# Minibinder interface review: a Bacillaceae spore coat protein

The target was a spore coat protein from Bacillaceae.

Target sequence: MSMKKKMGTSILAGALGLSLIGGGTWAAFNDVEDTQNTLANGVLDLEFGEKNTIDFEIRNLKPGDHFTKTLHLVHGDTATLDINQILVSTNSVEGVWEDKDVLNLNSEVGAGSGDNSESDFLSQFKVVVSADGSQVWSGHLNQLVGLNPVDITGTNDTTAGLPVGEEMEYEVYIEFEENDDRFPNSRYFEQNKYQGEESKFEMSFEATQMPGEERFNGDDAE

Starting binder: SDVEVENLSDSEVEVEELDDDTVELTFDDPAVVEVEFGDKTIRVEYDADGNVDDIVNVDDPEDPIDTWPHRPDKNEDGDIVVKISVR

This is the structural model for those sequences.
Amino acid sequence: MSMKKKMGTSILAGALGLSLIGGGTWAAFNDVEDTQNTLANGVLDLEFGEKNTIDFEIRNLKPGDHFTKTLHLVHGDTATLDINQILVSTNSVEGVWEDKDVLNLNSEVGAGSGDNSESDFLSQFKVVVSADGSQVWSGHLNQLVGLNPVDITGTNDTTAGLPVGEEMEYEVYIEFEENDDRFPNSRYFEQNKYQGEESKFEMSFEATQMPGEERFNGDDAE
Amino acid sequence: SDVEVENLSDSEVEVEELDDDTVELTFDDPAVVEVEFGDKTIRVEYDADGNVDDIVNVDDPEDPIDTWPHRPDKNEDGDIVVKISVR
């Protein structure tokens, strides 16, 4: 009950992303304010027919850096049906990413050397999703971003899904993967082109009763 | 600390260690610094926007540049704020 469960849509207690300074690590945080319907940062109440959305931000990271977002997915004890499948859809936020070239690689190495797409940038990030400590999905952020949902259903004891009145702890691990490839005959790494680049993306979680199909209230699947 | 900074320019540079592999520099004019990470010394020349005009390992200029300049920023006073990491 942090920011007030009773208020409905809560104001996320914001993480001080780039401004967070700590001994041992400065926080290259990608936790940002939840955008809606959170009772507390990191708790998602899953109900059929609803989407729960959280935001992630990528900034001030270098290769080798990583972070983990912990989420508590909860299925209310007044629900009448168990959740059999949990899906996530991930979309990048338009207008946040820019093609930056802090080292001026177009001049220092050659035309085009500092250029990349957002998809190229996102491909630098490994993503691992775990449910109660067991991996349920892994890949790269550019593979996760899109319109098609990804199945991240975990196991409660020995049963896939999230029964009525239960909860499951999810972890979303994101790592800027280190790559030591260099431009030909250069002291610059190819990965230096991503210096100064940032992105923001939203993850939307959904519950379903039937694996592989999503149904809307009263409608047949087409 | 594991990170030390020497200002080689005439302009003032404020230094803050963010952790054992990252420093923050604040300046209002172009700056030249040498940053020591362990037994490496990296010289960085920053322009008026906080972008990097030149960067080199002072002891071995042919060595790969494994330092990571982050996106420059500005504070409320209009000073340039930059961060640089190394491993």

All structures and binding effects here are model predictions, and experiments might show something different.

## The binder's central loop and C-terminus

The first variant put glutamine in place of Asp20, serine in place of His70 and methionine in place of Arg87, all in binder loops. It underperformed badly in silico, and no reliable pose emerged. His70 had rested against target Asn60 and Leu61, Arg87 had grazed target Lys62 and Pro63, and Asp20 had no lasting contact. Losing the histidine ring was a plausible cause, but the mutations could not be separated.

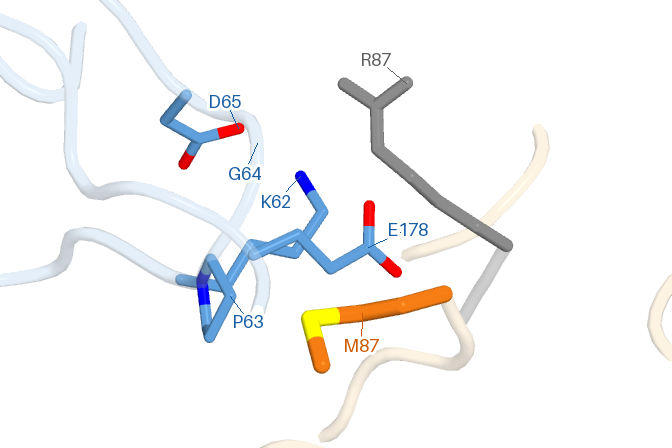
Methionine (orange) in place of Arg87 (gray), overlaid on the parent pose near target Lys62, Pro63 and Glu178 (blue). Dashes in these pictures mark polar contacts in a single prediction; the text counts only contacts that most of the models share.

Alanine in place of Arg71, in the binder's central loop, underperformed by a wide margin. The arginine had formed a salt bridge with target Glu198 and a hydrogen bond to the backbone of target Gly196, despite the like charge of target Lys100 nearby. Alanine kept only the packing on Gly196. The binder shifted and found contacts elsewhere, which apparently could not replace those of the long, charged side chain.

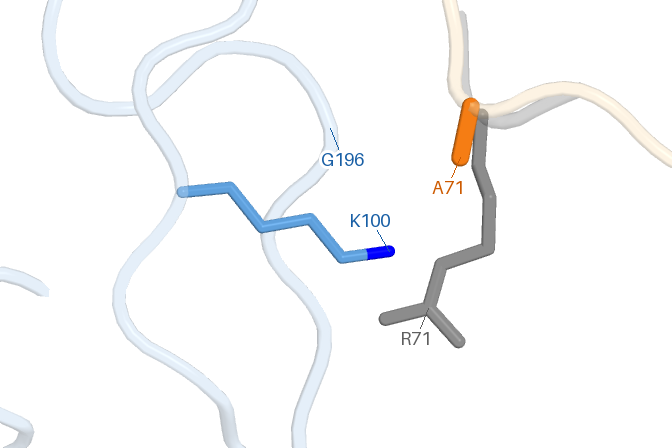
Alanine in place of Arg71 beside target Lys100 and Gly196, with the parent overlaid on the new pose.

## The strands and the contacts around target Arg187

A variant with tyrosine in place of Glu16, phenylalanine in place of Ile55 and isoleucine in place of Pro64 underperformed the parent sequence. On the binder's strands, Tyr16 newly reached target Lys6, while Phe55 turned glancing contacts into packing on target Leu103 and a backbone hydrogen bond to target Arg187. In the loop, Ile64 lay against target Arg182 and Phe189 as proline had. The pose moved, however, and binder Trp68 lost touch with target Tyr194, which may have offset the gains.

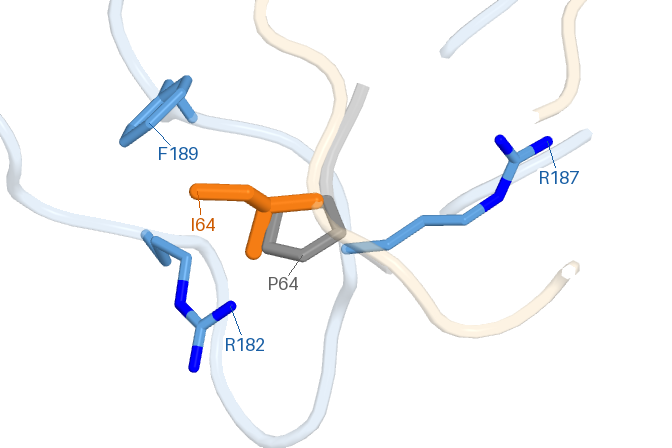
Isoleucine in place of Pro64 near target Arg182, Arg187 and Phe189, with the parent overlaid on the new pose.

Histidine in place of Asp19, on the binder's second strand, performed on a par with the parent sequence. Aspartate had leaned on target Thr25. In a shifted pose, histidine lay along target Val32, Asp34 and Thr35 and hydrogen-bonded to Thr35 and the Glu33 backbone. These added contacts brought no predicted benefit, and the mutation was not kept.

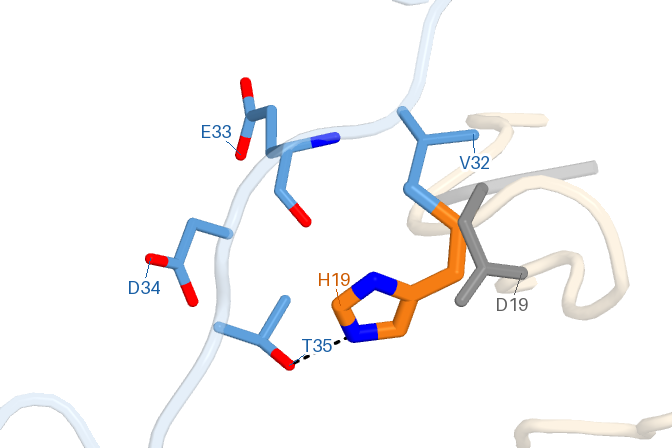
Histidine in place of Asp19 beside target Val32, Glu33, Asp34 and Thr35, with the parent overlaid on the new pose.

Glutamate in place of Asp54, serine in place of Ile55 and lysine in place of Arg87 together left performance essentially unchanged. On the binder's sixth strand, position 54 still had no lasting contact, and Ser55 made a backbone hydrogen bond to target Arg187. The terminal Lys87 formed salt bridges with target Glu178 and Asp180, but the shift in pose also brought binder Asp21 near the like charge of target Asp65. Gains and costs may have cancelled, and the parent sequence stayed.

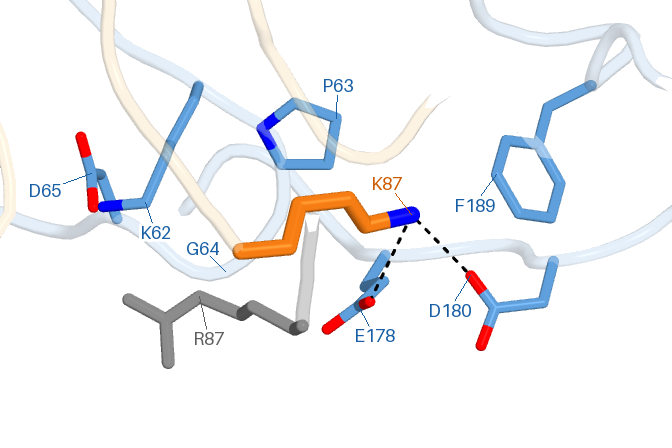
Lysine in place of Arg87, with target Lys62, Pro63, Glu178 and Asp180.

## The loop around binder Trp68 and Arg71

With valine in place of Thr22, phenylalanine in place of Trp68 and alanine in place of Pro72, the binder underperformed heavily and could not be placed with confidence. Strand residue Thr22 had only brushed target Lys62, and loop residue Pro72 had no stable partner. Trp68, by contrast, had nestled among target Lys62, Pro63, Phe176, Gln191, Tyr194 and Gln195 while hydrogen-bonding to the Leu61 backbone. Phenylalanine is smaller and lacks the indole NH, making it the likeliest cause, though it was not tested alone.

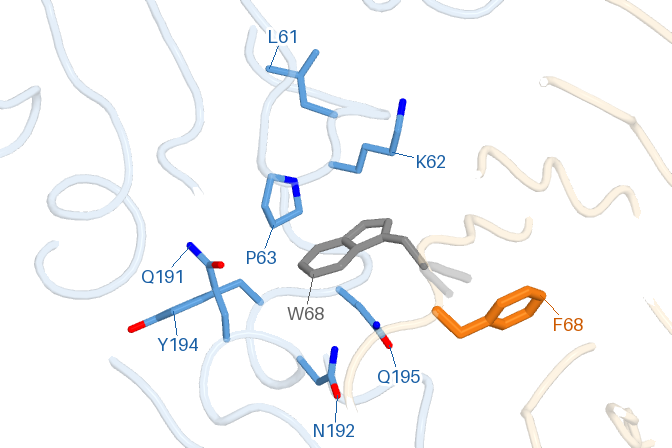
Phenylalanine in place of Trp68, overlaid on the parent pose among target Leu61, Lys62, Pro63, Gln191, Tyr194 and Gln195.

Glutamine in place of Arg71 also fell far short in silico, leaving no dependable pose. Glutamine can donate hydrogen bonds, but it is shorter than arginine and cannot form the salt bridge with target Glu198. Together with the alanine result, this suggested that the site needed charge and reach as well as polarity.

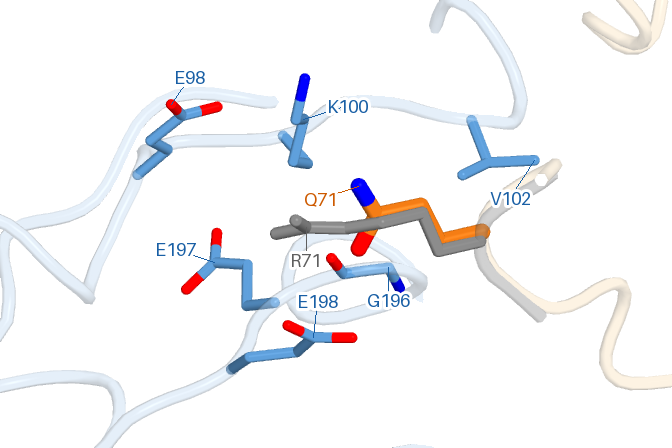
Glutamine in place of Arg71, overlaid on the parent pose near target Glu98, Lys100, Gly196 and Glu198.

## The binder's fourth strand

Histidine in place of Glu34 outperformed the parent sequence. Neither side chain made lasting contact with the target, but the pose adjusted so that binder Ile55 met target Leu103 and binder Arg87 paired with target Glu178. Removing a negative charge from an acidic binder may have helped indirectly, although the contacts did not establish why. This variant became the parent sequence.

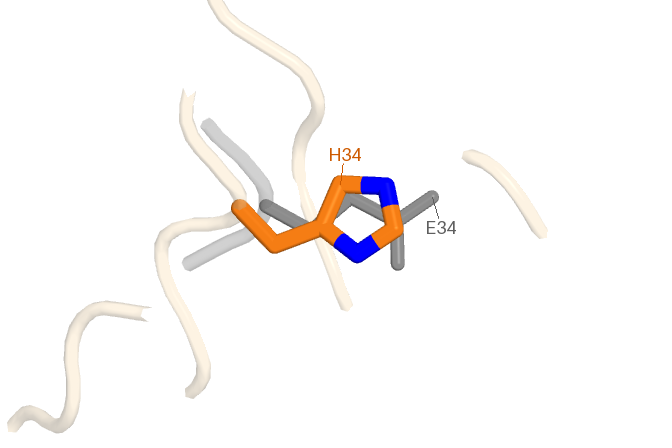
Histidine in place of Glu34, with no target residue close enough to be drawn.

## Contacts around target Asn60, Leu61 and Val102

Leucine in place of Pro64, glutamate in place of Trp68 and tryptophan in place of Pro69 underperformed severely as a set, yielding no credible pose. Pro64 had sat against target Arg182 and Phe189, and Pro69 against target Val102 and Gln195. The variant put a charge where the broad indole of Trp68 had packed and removed prolines that may have shaped the loop. Any of these changes could have contributed.

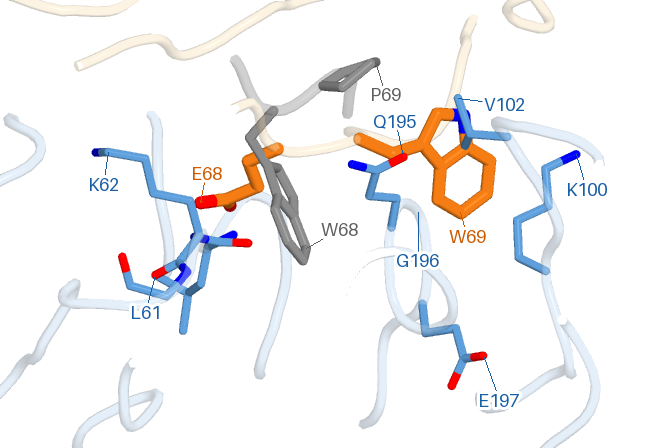
Glutamate in place of Trp68 and tryptophan in place of Pro69, overlaid on the parent pose near target Leu61, Pro63, Val102 and Gln195.

On the binder's third strand, methionine in place of Thr22 underperformed. In this parent sequence, threonine had packed against target Trp26, whereas methionine only skimmed target Asn60. The binder also moved, breaking the backbone hydrogen bond between its Val52 and target Val102. The longer side chain seemed to fit poorly in this background.

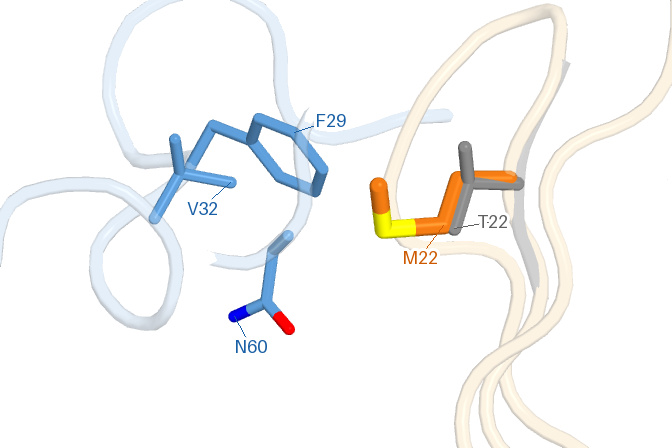
Methionine in place of Thr22 near target Phe29, Val32 and Asn60, with the parent overlaid on the new pose.

Alanine in place of His70 underperformed by a large margin. The loop histidine had covered target Trp26, Asn60 and Leu61, while alanine scarcely reached Asn60. As the pose changed, binder Asp73 gained a salt bridge with target Arg59, but binder Val52, Pro69 and Arg87 lost contacts with target Val102, Gln195 and Glu178, respectively. This single mutation suggested that the ring helped seat the whole binder.

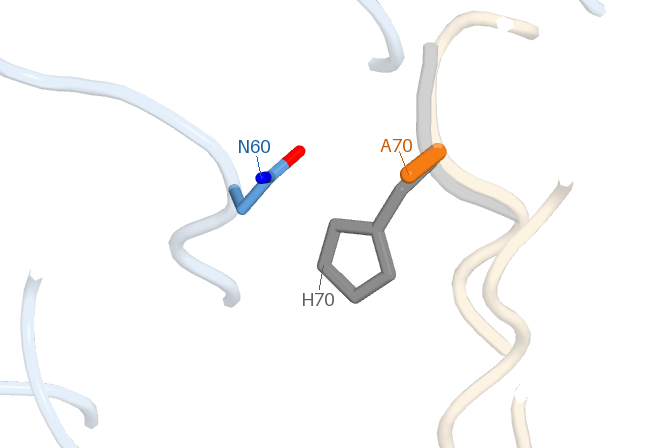
Alanine in place of His70 beside target Asn60, with the parent overlaid on the new pose.

## The target's acidic patches and Arg187

The next variant carried valine in place of Ile65, histidine in place of Arg71 and threonine in place of Arg87, and it greatly underperformed. Like isoleucine, loop residue Val65 only brushed target Arg187, Tyr188 and Phe189. His71 still lay against target Lys100 and Gly196, but lost the arginine's salt bridge to target Glu98 and hydrogen bond to Gly196. Thr87 gave up the salt bridges with target Glu178 and Asp180. Losing positive charge at both acidic patches probably mattered, though the shares were unknown.

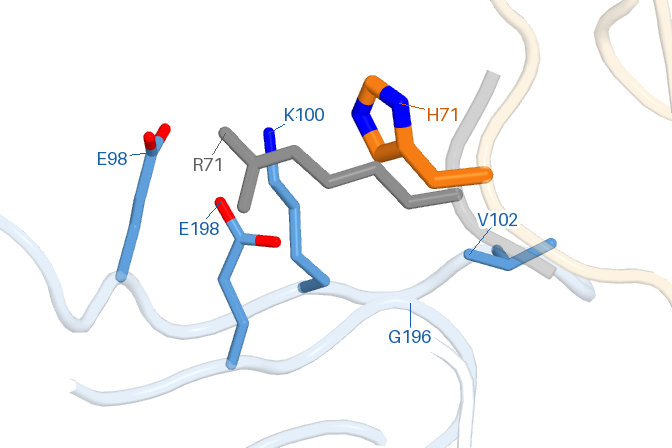
Histidine in place of Arg71, with target Glu98, Lys100, Gly196 and Glu198.

Glutamate in place of Asp63 roughly matched the parent sequence and was not retained. Both loop residues made only slight contact with target Arg187, so lengthening the acidic side chain produced no new salt bridge.

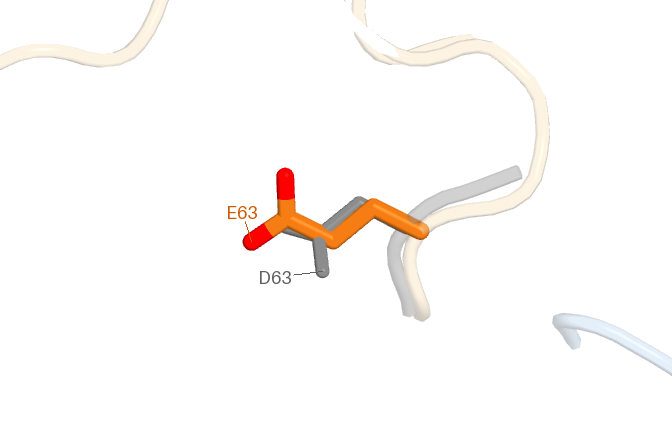
Glutamate in place of Asp63, with no target residue near enough to be shown.

## The rim and the central loop's backbone

Combining asparagine in place of Asp19, histidine in place of Val56 and phenylalanine in place of Pro72 gave a variant that underperformed sharply. On the strands, Asn19 lost the aspartate's hydrogen bond to target Trp26, and position 56 stayed marginal against target Arg187. Loop residue Phe72 lost the proline's light touch on target Val102. The pose shifted too, costing the packing of binder Ile55, Pro69 and Arg71 on target Leu103, Gln195 and Gly196, respectively. Changes at the rim thus appeared able to unsettle the centre.

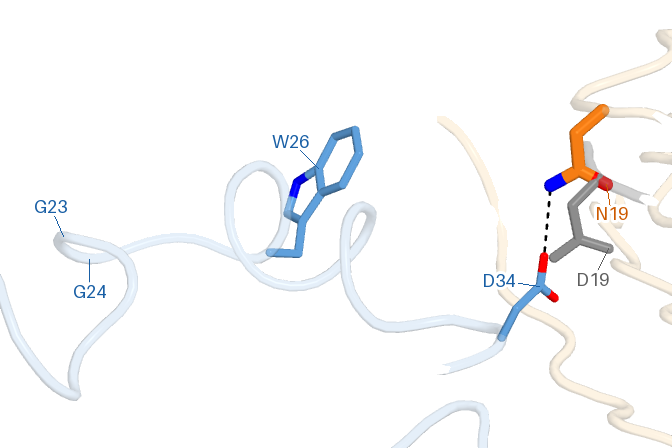
Asparagine in place of Asp19, with target Gly23, Gly24, Trp26 and Asp34.

Methionine in place of Thr22, valine in place of Ile65 and methionine in place of Pro69 together outperformed the parent sequence and were carried forward. Met22 again left target Trp26 and just grazed target Asn60. Val65 now packed on target Tyr188 and paired backbone to backbone with target Arg187. Met69 traded the proline's packing on target Val102 and Gln195 for backbone hydrogen bonds with Gln195 and Gly196. In the adjusted pose, binder Thr67 also bonded to Gln195 and binder Arg71 to the backbone of target Val96, while binder Ile55 left target Leu103.

Proline has no backbone NH, so replacing it may have let the loop bond more closely. Met22 had been unfavorable alone, which pointed toward the loop mutations, but neither was isolated.

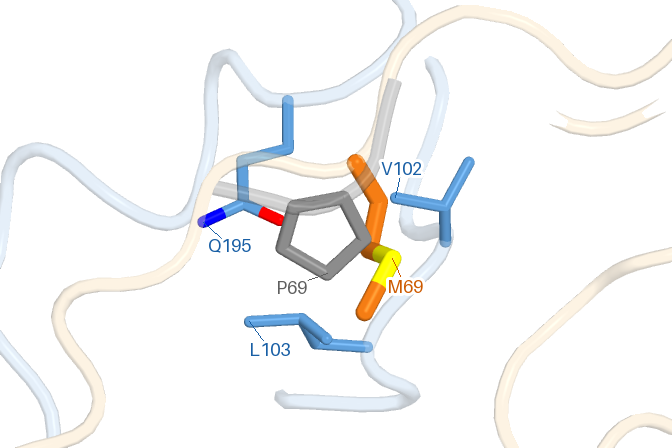
Methionine in place of Pro69, with target Val102, Leu103 and Gln195.

## The pocket beside target Leu61 and the patch at Glu178

Threonine in place of Met22, serine in place of Trp68 and tryptophan in place of Pro72 left the binder underperforming drastically, without a trustworthy pose. Met22 had contributed little contact, and Pro72 had rested on target Val102. Serine was presumably too small to fill the tryptophan's site between target Pro63, Phe176 and Tyr194, although the bulky Trp72 could also have disturbed the loop.

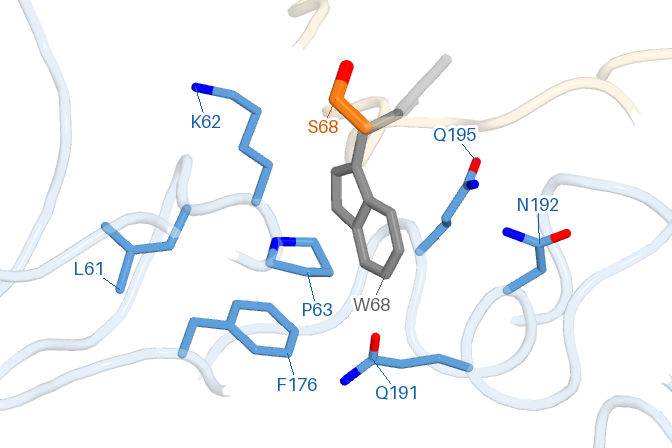
Serine in place of Trp68, overlaid on the parent pose among target Leu61, Lys62, Pro63, Phe176 and Gln195.

At the binder's C-terminus, aspartate in place of Arg87 greatly underperformed, and the prediction settled on no convincing pose. Arginine had formed salt bridges with target Glu178 and Asp180, which aspartate would be expected to repel. Lysine had reached the same residues earlier, consistent with a preference for positive charge.

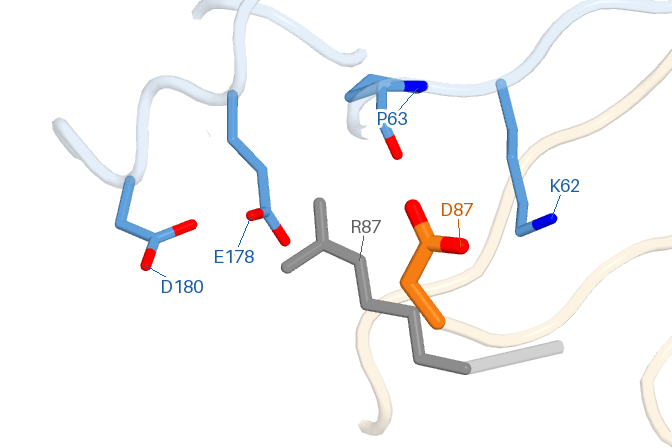
Aspartate in place of Arg87, overlaid on the parent pose near target Lys62, Pro63, Glu178 and Asp180.

Glutamine in place of each of Val52, Trp68 and His70 underperformed by a wide margin, again with no reliable placement. Loop residue Val52 had packed on target Leu103 and paired with the backbone of target Val102, while Trp68 and His70 had both engaged the stretch around target Leu61. Flexible amides probably replaced these hydrophobic and aromatic surfaces poorly, though their separate effects were unresolved.

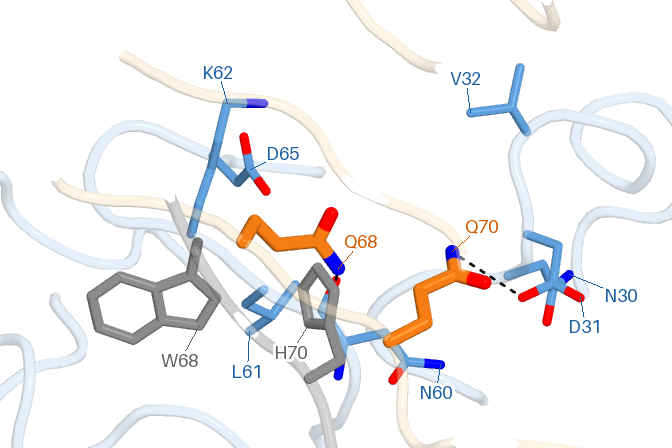
Glutamine in place of Trp68 and His70, with target Val32, Asn60, Leu61 and Lys62.

## The resulting design

The best design carried methionine in place of Thr22, histidine in place of Glu34, valine in place of Ile65 and methionine in place of Pro69. It far outperformed the starting binder in silico, with a confidently predicted interface.

Final binder: SDVEVENLSDSEVEVEELDDDMVELTFDDPAVVHVEFGDKTIRVEYDADGNVDDIVNVDDPEDPVDTWMHRPDKNEDGDIVVKISVR

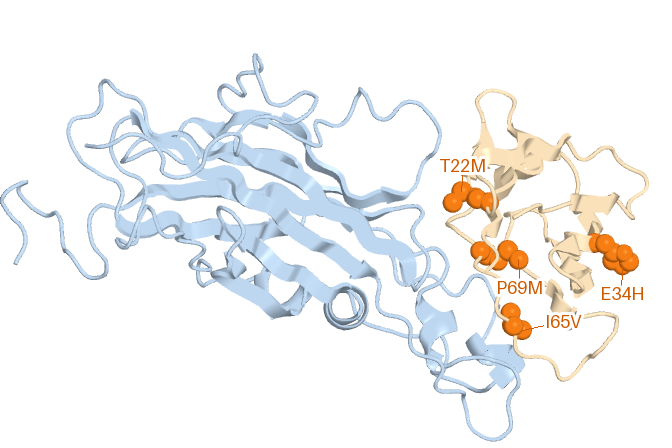
The whole final complex, with the target pale blue, the binder pale orange and the side chains that differ from the start as orange spheres.

## What this target wants from a binder

The predictions favored an interface carried by the binder's central loop. Tryptophan at position 68 filled the site lined by target Pro63, Phe176 and Tyr194 and bonded to the Leu61 backbone. Every variant replacing it lacked a reliable pose, although all carried other mutations. Single mutations supported keeping the histidine ring at 70, against target Asn60 and Leu61, and arginine at 71, reaching target Gly196 and Glu198. Position 87 favored a long, positive side chain facing target Glu178 and Asp180.

Backbone hydrogen bonds supported these anchors, linking binder Val52 to target Val102, Val65 to target Arg187, and Met69 to target Gln195 and Gly196. A residue with a free backbone NH at 69 looked useful, but methionine helped only as part of a combination, and a variant with tryptophan there fared badly. Histidine at 34 was favored without contacting the target.

The predictions argued against shrinking the side chains at 68 and 70, neutralizing 71, or placing an acid at 87. Extra contacts at the rim did not by themselves improve predicted binding, so such mutations were best judged by whether the central loop stayed seated.